# Reading a nanobody's interface with a HicA family toxin

Our starting design was a nanobody that sat against its target mainly through CDR2 and the neighbouring framework. The target was a HicA family toxin from a type II toxin-antitoxin system of Hyphomicrobiales. Every structure here was computed, and every outcome was predicted from those models rather than measured.

Target sequence: MAGKVPLLEQMRRNPRADWTIDDIARLCTEHQIELETPSRGSHYKAISPHIAGHLTIPAARPIKTPYIRSLVMMIDVHLELRRQASLGD

Starting nanobody: EVQLLESGGGEVQPGGSLRLSCAASGFTFSDYPMSWYRQAPGKQREWVSTIFDAGQTLYAESVKGRFTISRDNAKNTLYLQMSSLRAEDTAVYYCATNKRKSSSGLARGIDYWGQGTLVTVKP

Predicted complex (target, then binder):
Amino acid sequence: MAGKVPLLEQMRRNPRADWTIDDIARLCTEHQIELETPSRGSHYKAISPHIAGHLTIPAARPIKTPYIRSLVMMIDVHLELRRQASLGD
Amino acid sequence: EVQLLESGGGEVQPGGSLRLSCAASGFTFSDYPMSWYRQAPGKQREWVSTIFDAGQTLYAESVKGRFTISRDNAKNTLYLQMSSLRAEDTAVYYCATNKRKSSSGLARGIDYWGQGTLVTVKP
Repeated sequence: MAGKVPLLEQMRRNPRADWTIDDIARLCTEHQIELETPSRGSHYKAISPHIAGHLTIPAARPIKTPYIRSLVMMIDVHLELRRQASLGD
Repeated sequence: EVQLLESGGGEVQPGGSLRLSCAASGFTFSDYPMSWYRQAPGKQREWVSTIFDAGQTLYAESVKGRFTISRDNAKNTLYLQMSSLRAEDTAVYYCATNKRKSSSGLARGIDYWGQGTLVTVKP
């Protein structure tokens, strides 16, 4: 059992902290969420193979709290759908 | 005290449309993401769509392009506009809110569900 709080839980518990795009990239990599970098601007797209559409994350610092909350919930849905897919439906 | 009440279900022909509504009370509606789930006979309840408090929307692959989730925070009402309906969309549709805050709950930790509204797409 790990003795430290997972990044997903850290963001869930304190979405108002000064999270950066690098934090978001680590979280997405950890959970197999594609994070599409913009060719222009600062609007990243988080993409799950299990979810249609994408979540746009304006990454100008500070990243606003509602986007952190939305990312956490998207990952919660992604993880549930991934678990269900591994069980054969 | 949290209450969610779905309406708008009924029978419809293939290719038809329906709009579901969910009247919410007992919480600050605008502060929470809202979701639709559905359950066909003999199947597990499946996630359909979520609209976040920031307004962004996500859909299951099976409904993308045919269903539109929306909310009216002034009326405390969640909507699901369904179009191009198919037989496989036949199910009881449930309104849900993910009201739990930072407890270790995942998306399946939804604490509040409506009673459901039946949508039947006739063969």

Numbering runs sequentially along each chain, without an antibody scheme. Binder Pro33, Thr50 and Phe52 gathered around Met73 on a target helix, while binder Trp47 and Leu58 shared target Ile51. Binder Gln56 and Tyr59 made hydrogen bonds to the backbone of target Thr56 and Ala52, respectively. Each candidate was compared with the baseline, meaning the best design up to that point.

## Y59W

The modelled interface improved with Y59W. Binder residue 59 kept its backbone hydrogen bond to target Ala52, and the larger ring now lay against target Ala52 and Gly53. That packing plausibly outweighed the loss of binder Glu61's contact with Ala52. This candidate became the baseline.

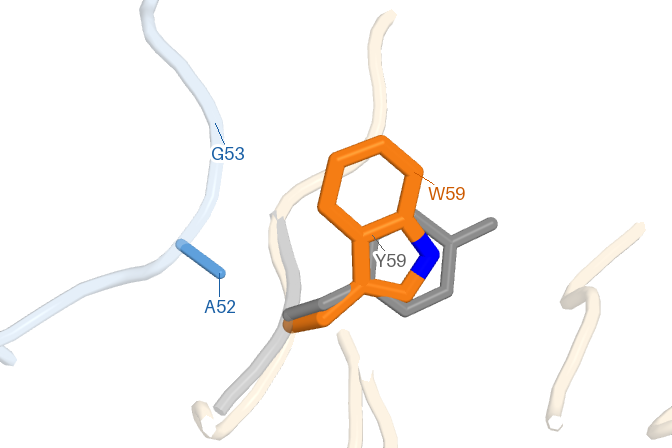
Y59W beside target Ala52 and Gly53, with the old side chain gray, the new one orange and target residues blue. Each close-up shows one of several predicted models, with close polar atoms joined by dashes; the text follows the consensus of the predictions, so the two can differ.

## Q56H

With Q56H, the modelled interface deteriorated. Like glutamine, histidine touched target Leu55 and Thr56 and bonded to the latter's backbone. It also reached target Tyr67, while binder Asp53 and Ala54 gained packing nearby. These contacts did not explain the decline, and Gln56 stayed.

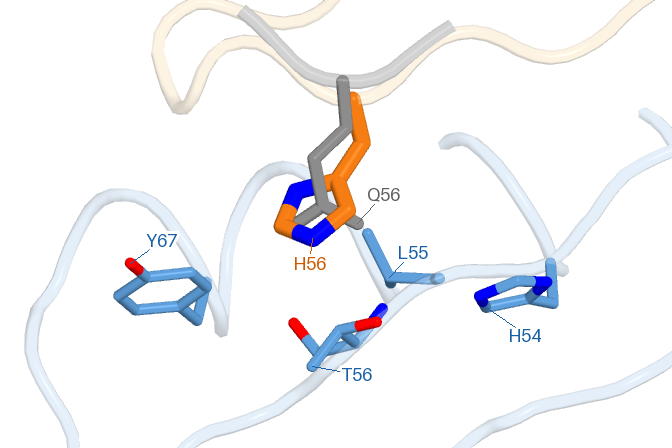
Q56H with target His54, Leu55, Thr56 and Tyr67.

## L58Y

L58Y made the modelled interface deteriorate sharply. Binder Leu58 had nestled among target Ile51, Gly53, His54 and Met74, but with tyrosine the nanobody could not be placed reliably. The long, rigid ring was probably too much for that space.

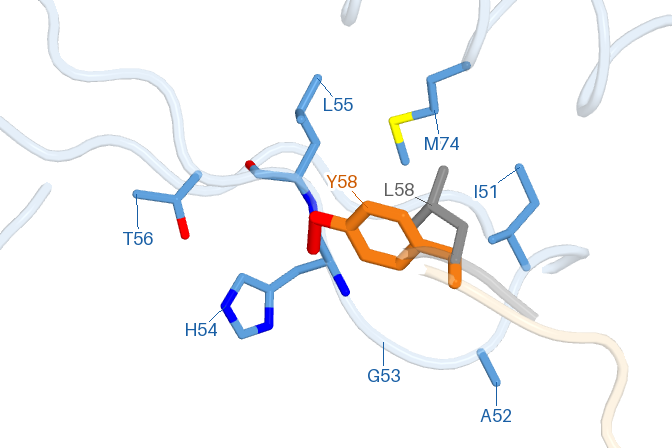
L58Y among target Ile51, Gly53, His54 and Met74.

## L58F + S104K

Pairing L58F with S104K also brought a large deterioration, and no dependable complex emerged. Binder Ser104 had made no lasting target contact, so suspicion fell on the ring replacing Leu58, although the mutations were not separated.

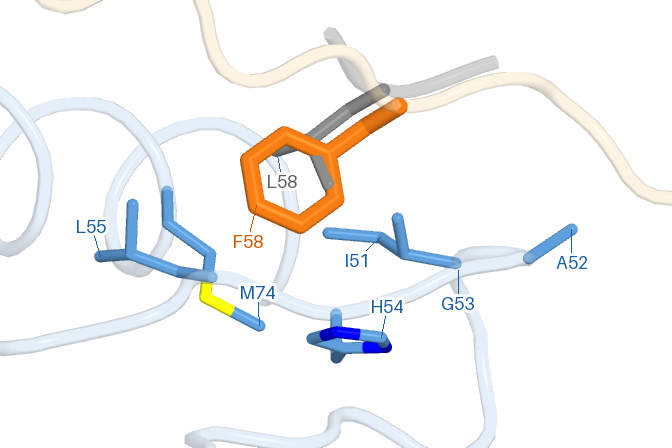
L58F near target Ile51, His54 and Met74.

## Q56H + L58F

The modelled interface deteriorated markedly under Q56H + L58F, leaving the nanobody's position uncertain. Histidine alone had been unfavorable but had preserved a defined complex, which suggested that phenylalanine added damage of its own.

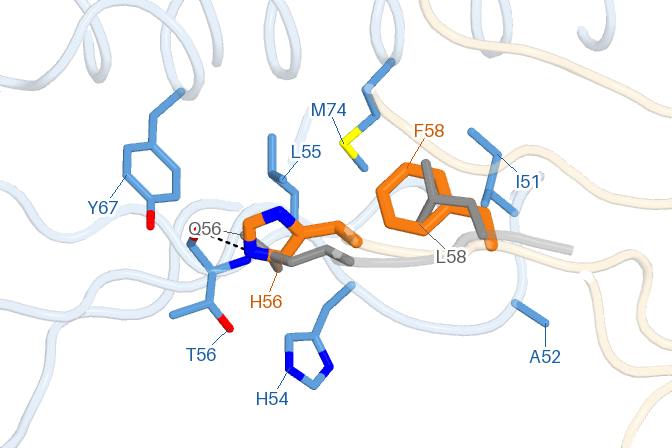
Q56H + L58F with target Ile51, His54, Thr56 and Tyr67.

## L58F + S103R

For L58F + S103R, the deterioration was again severe, with no trustworthy binding arrangement. Binder Ser103 had lacked a steady partner on the target. The common thread in these phenylalanine candidates was an aromatic ring where leucine had packed.

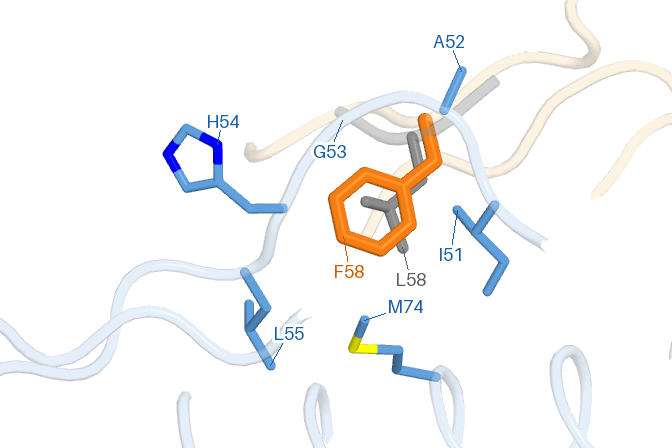
L58F beside target Ile51, Gly53, Leu55 and Met74.

## F52Q + L58T

F52Q + L58T caused the modelled interface to deteriorate steeply. Binder Phe52 had covered target Leu55, Ser70 and Met73, and Leu58 had also lain on partly hydrophobic surface. Smaller, polar replacements likely gave up that burial, but the model was too uncertain to show it.

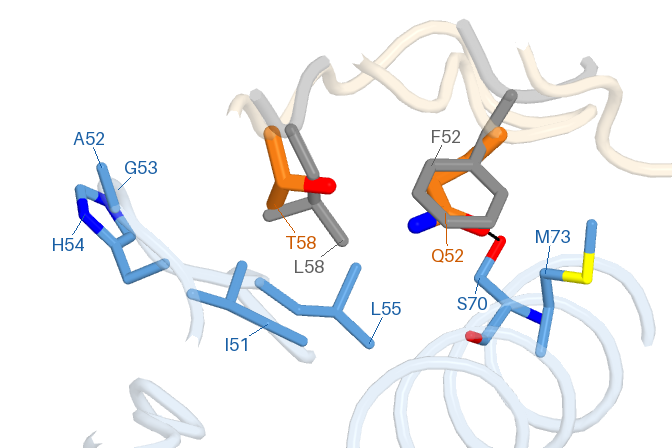
F52Q + L58T with target Ile51, His54, Leu55, Ser70 and Met73.

## W59Y + S103V

Under W59Y + S103V, the modelled interface deteriorated. Tyrosine kept the backbone bond but surrendered tryptophan's packing on target Ala52 and Gly53. Binder Glu61 returned to Ala52, and binder Val103 only grazed target Glu9. This looked like the earlier gain being undone, and the baseline kept Trp59.

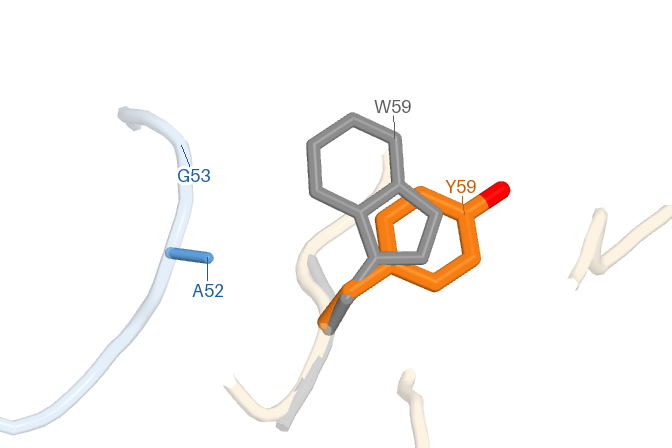
W59Y next to target Ala52 and Gly53.

## D53E + A54L

D53E + A54L improved the modelled interface. Binder Asp53 and Ala54 had only brushed the target. Now Glu53 rested on target Pro66 and formed a salt bridge with target Arg69, while Leu54 covered target Pro66 and Tyr67. Binder Leu106 also met target Arg13.

Longer side chains seemed to close a gap, bringing an acid to a base and a hydrocarbon to rings. Neither mutation was tested alone, and both entered the baseline.

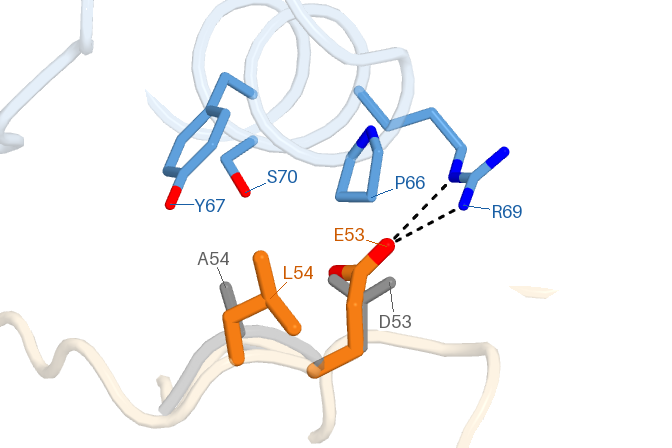
D53E + A54L facing target Pro66, Tyr67, Arg69 and Ser70.

## L58Y + R100T + R108N

The modelled interface deteriorated heavily with L58Y + R100T + R108N, and the nanobody had no clear placement. Binder Arg108 had touched target Asp76, and binder Arg100 had sat near the similarly charged target Arg12. Any relief of that repulsion failed to rescue a candidate carrying Tyr58, already damaging alone.

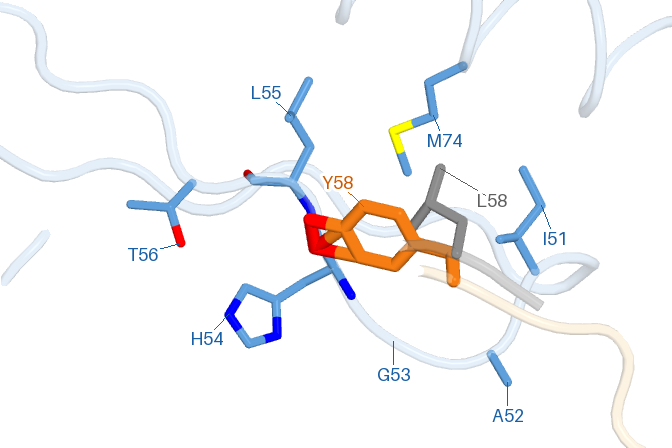
L58Y with target Ile51, His54, Thr56 and Met74.

## F52K

F52K alone was enough for a large deterioration. The binder's ring had lain across target Leu55, Ser70 and Met73, and with lysine no credible complex formed. Burying a charge on this mostly nonpolar patch was probably too costly.

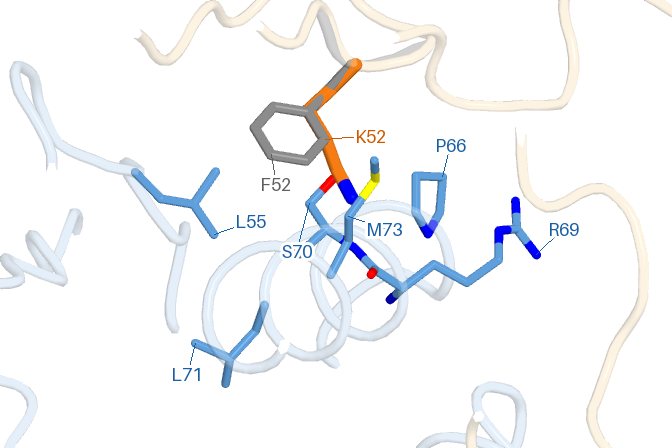
F52K laid onto the earlier design's pose, near target Leu55, Arg69, Ser70 and Met73.

## R108A

R108A left the modelled interface essentially unchanged. Alanine touched target Asp76, as arginine had, suggesting that the long, charged side chain added little overall. The baseline kept Arg108.

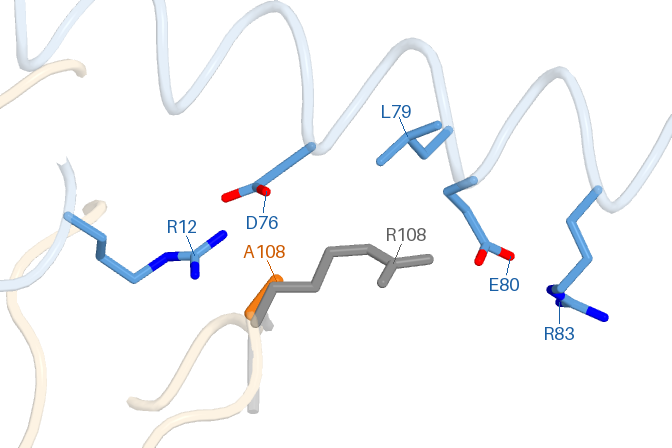
R108A with target Arg12, Asp76, Glu80 and Arg83.

## P33A + L58I + W59Y

With P33A + L58I + W59Y, the modelled interface improved. Binder Ala33 only skimmed target Met73, where proline had packed. Binder Ile58 held target Ile51 and His54 but lost Gly53 and Met74. Binder Tyr59 retained just its backbone bond, and Glu61 regained target Ala52.

These thinner contacts did not explain the gain. Since tryptophan had earlier beaten tyrosine, the benefit may have come from position 33, position 58 or the combination. All three mutations were carried forward.

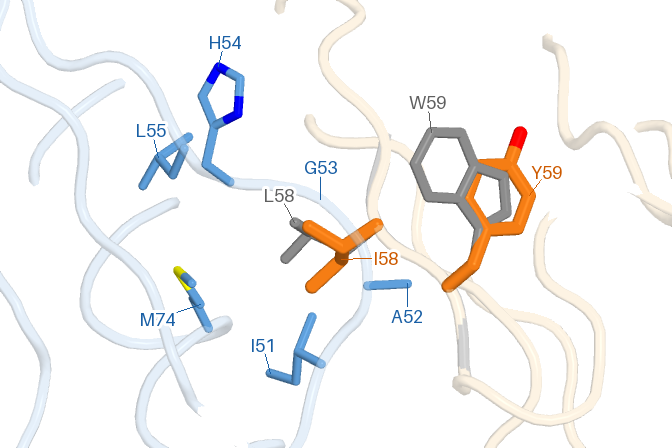
L58I + W59Y beside target Ile51, Ala52, Gly53, His54 and Met74.

## E53W + A107D

A steep deterioration of the modelled interface followed E53W + A107D. Binder Trp53 spread over target Arg69, Ser70 and Met73, giving up the salt bridge and the Pro66 contact. Binder Asp107 lost the backbone hydrogen bond that alanine had made to target Arg12, and Ile58 left target His54. The new packing apparently could not repay these losses.

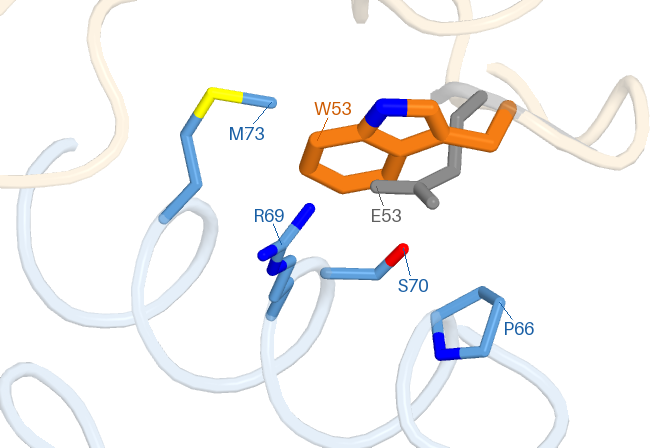
E53W against target Pro66, Arg69, Ser70 and Met73.

## F52P + I58Y + R108K

F52P + I58Y + R108K made the modelled interface deteriorate drastically, with no reliable pose. Proline removed the binder ring that had touched target Leu55, Ser70, Met73 and Met74, and tyrosine again added bulk at 58. Either seemed a likelier cause than the conservative change at binder 108, which had scarcely reached the target.

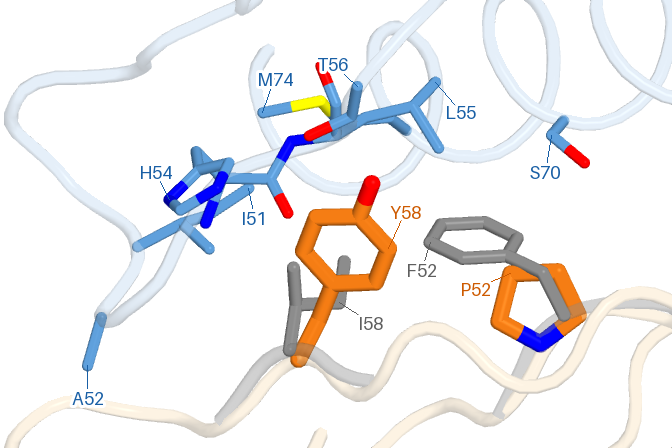
F52P + I58Y laid onto the earlier design's pose, with target Ile51, His54, Leu55, Ser70 and Met74.

## I58K

The modelled interface deteriorated greatly with I58K. Isoleucine had fitted against target Ile51 and His54, whereas lysine left the complex unresolved. Because lysine is flexible and has no ring, the result suggested that this site disfavored charge as well as bulk.

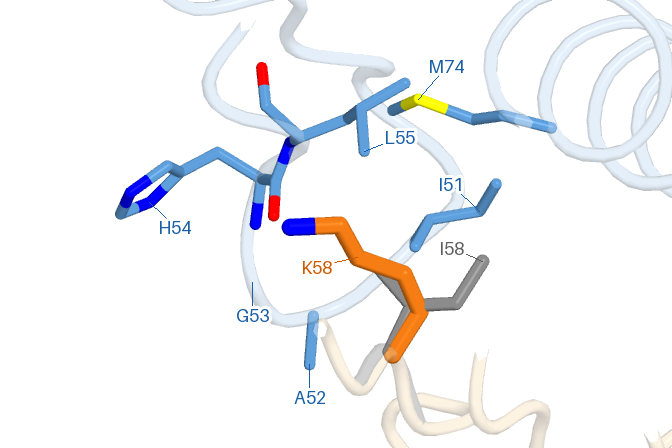
I58K laid onto the earlier design's pose, among target Ile51, His54 and Met74.

## A33Y + R100N + A107E

A33Y + R100N + A107E led the modelled interface to deteriorate. Binder Tyr33 restored packing on target Met73, and Asn100 removed a positive charge near target Arg12. However, binder Glu107 lost the backbone bond to Arg12, and Ile58 slipped off target His54. Those losses may have outweighed the gains.

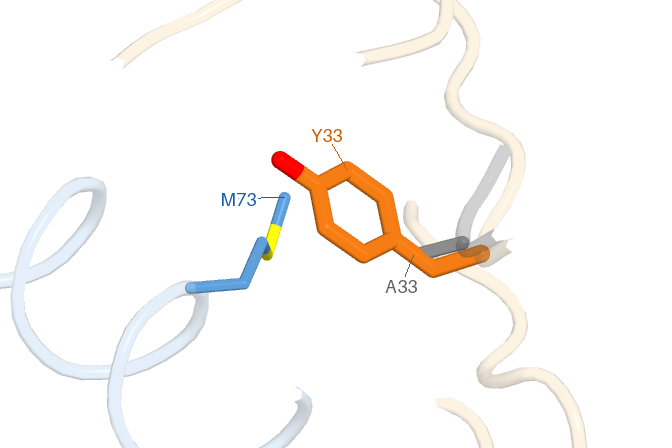
A33Y beside target Met73.

## Q56N + N98L + R108A

With Q56N + N98L + R108A, the deterioration was large. Binder Asn56, one carbon shorter than glutamine, kept target Leu55 but lost both packing and hydrogen bonding at target Thr56. Binder Leu98 touched target Met73 as asparagine had, and Ala108 had no steady partner. Binder Thr50 and Phe52 also lost target Met73 and Leu55, respectively. Shortened reach at 56 was a plausible cause, though it was not isolated.

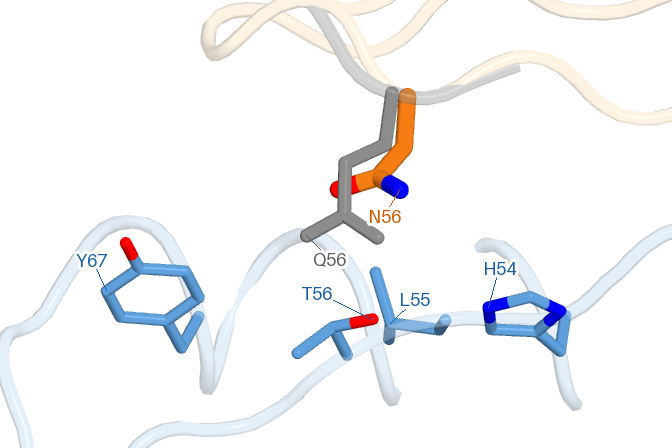
Q56N near target His54, Leu55, Thr56 and Tyr67.

## A33M + Q56W

The modelled interface deteriorated sharply under A33M + Q56W. Binder Met33 reached target Arg69 and Met73, while Trp56 hydrogen-bonded to target Thr56 and traded Leu55 for Tyr67. Meanwhile, binder Glu53 lost its salt bridge, and binder Thr50 and Glu61 lost their packing. The larger side chains may have displaced useful neighbours.

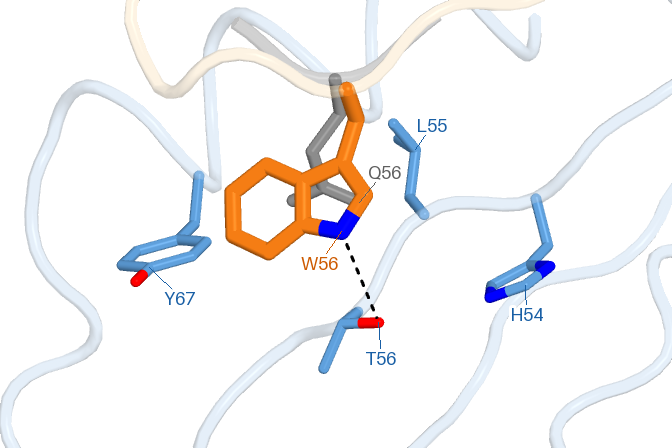
Q56W with target His54, Leu55, Thr56 and Tyr67.

## P33A + D53E + A54L + L58I

The best design overall carried P33A + D53E + A54L + L58I, with position 59 back at tyrosine. Its modelled interface was greatly improved over the start and was predicted with confidence.

Final nanobody: EVQLLESGGGEVQPGGSLRLSCAASGFTFSDYAMSWYRQAPGKQREWVSTIFELGQTIYAESVKGRFTISRDNAKNTLYLQMSSLRAEDTAVYYCATNKRKSSSGLARGIDYWGQGTLVTVKP

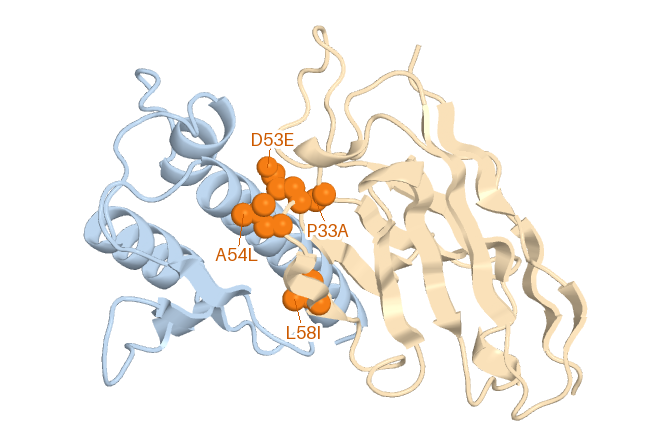
The whole final complex, with the target pale blue, the binder pale orange and side chains that differ from the start as orange spheres.

So what did this target want from a binder? The predictions favored a hydrophobic centre, with binder Phe52 against target Leu55, Met73 and Met74, and leucine or isoleucine at binder 58 against target Ile51 and His54. Binder Trp47, never varied, extended that surface to target Val77 and Leu81.

Around this centre, they favored binder Gln56 reaching the backbone of target Thr56, and the binder pair Glu53 and Leu54 meeting target Arg69, Pro66 and Tyr67. Binder 59 kept its backbone bond with either aromatic residue tried, though tryptophan did better in the direct comparison.

The predictions argued against rings or lysine at binder 58 and against losing the ring at 52. They also disfavored replacing Gln56, and combinations that placed an acid at 107. Added bulk was a poor trade whenever established hydrogen bonds or the salt bridge disappeared along with it.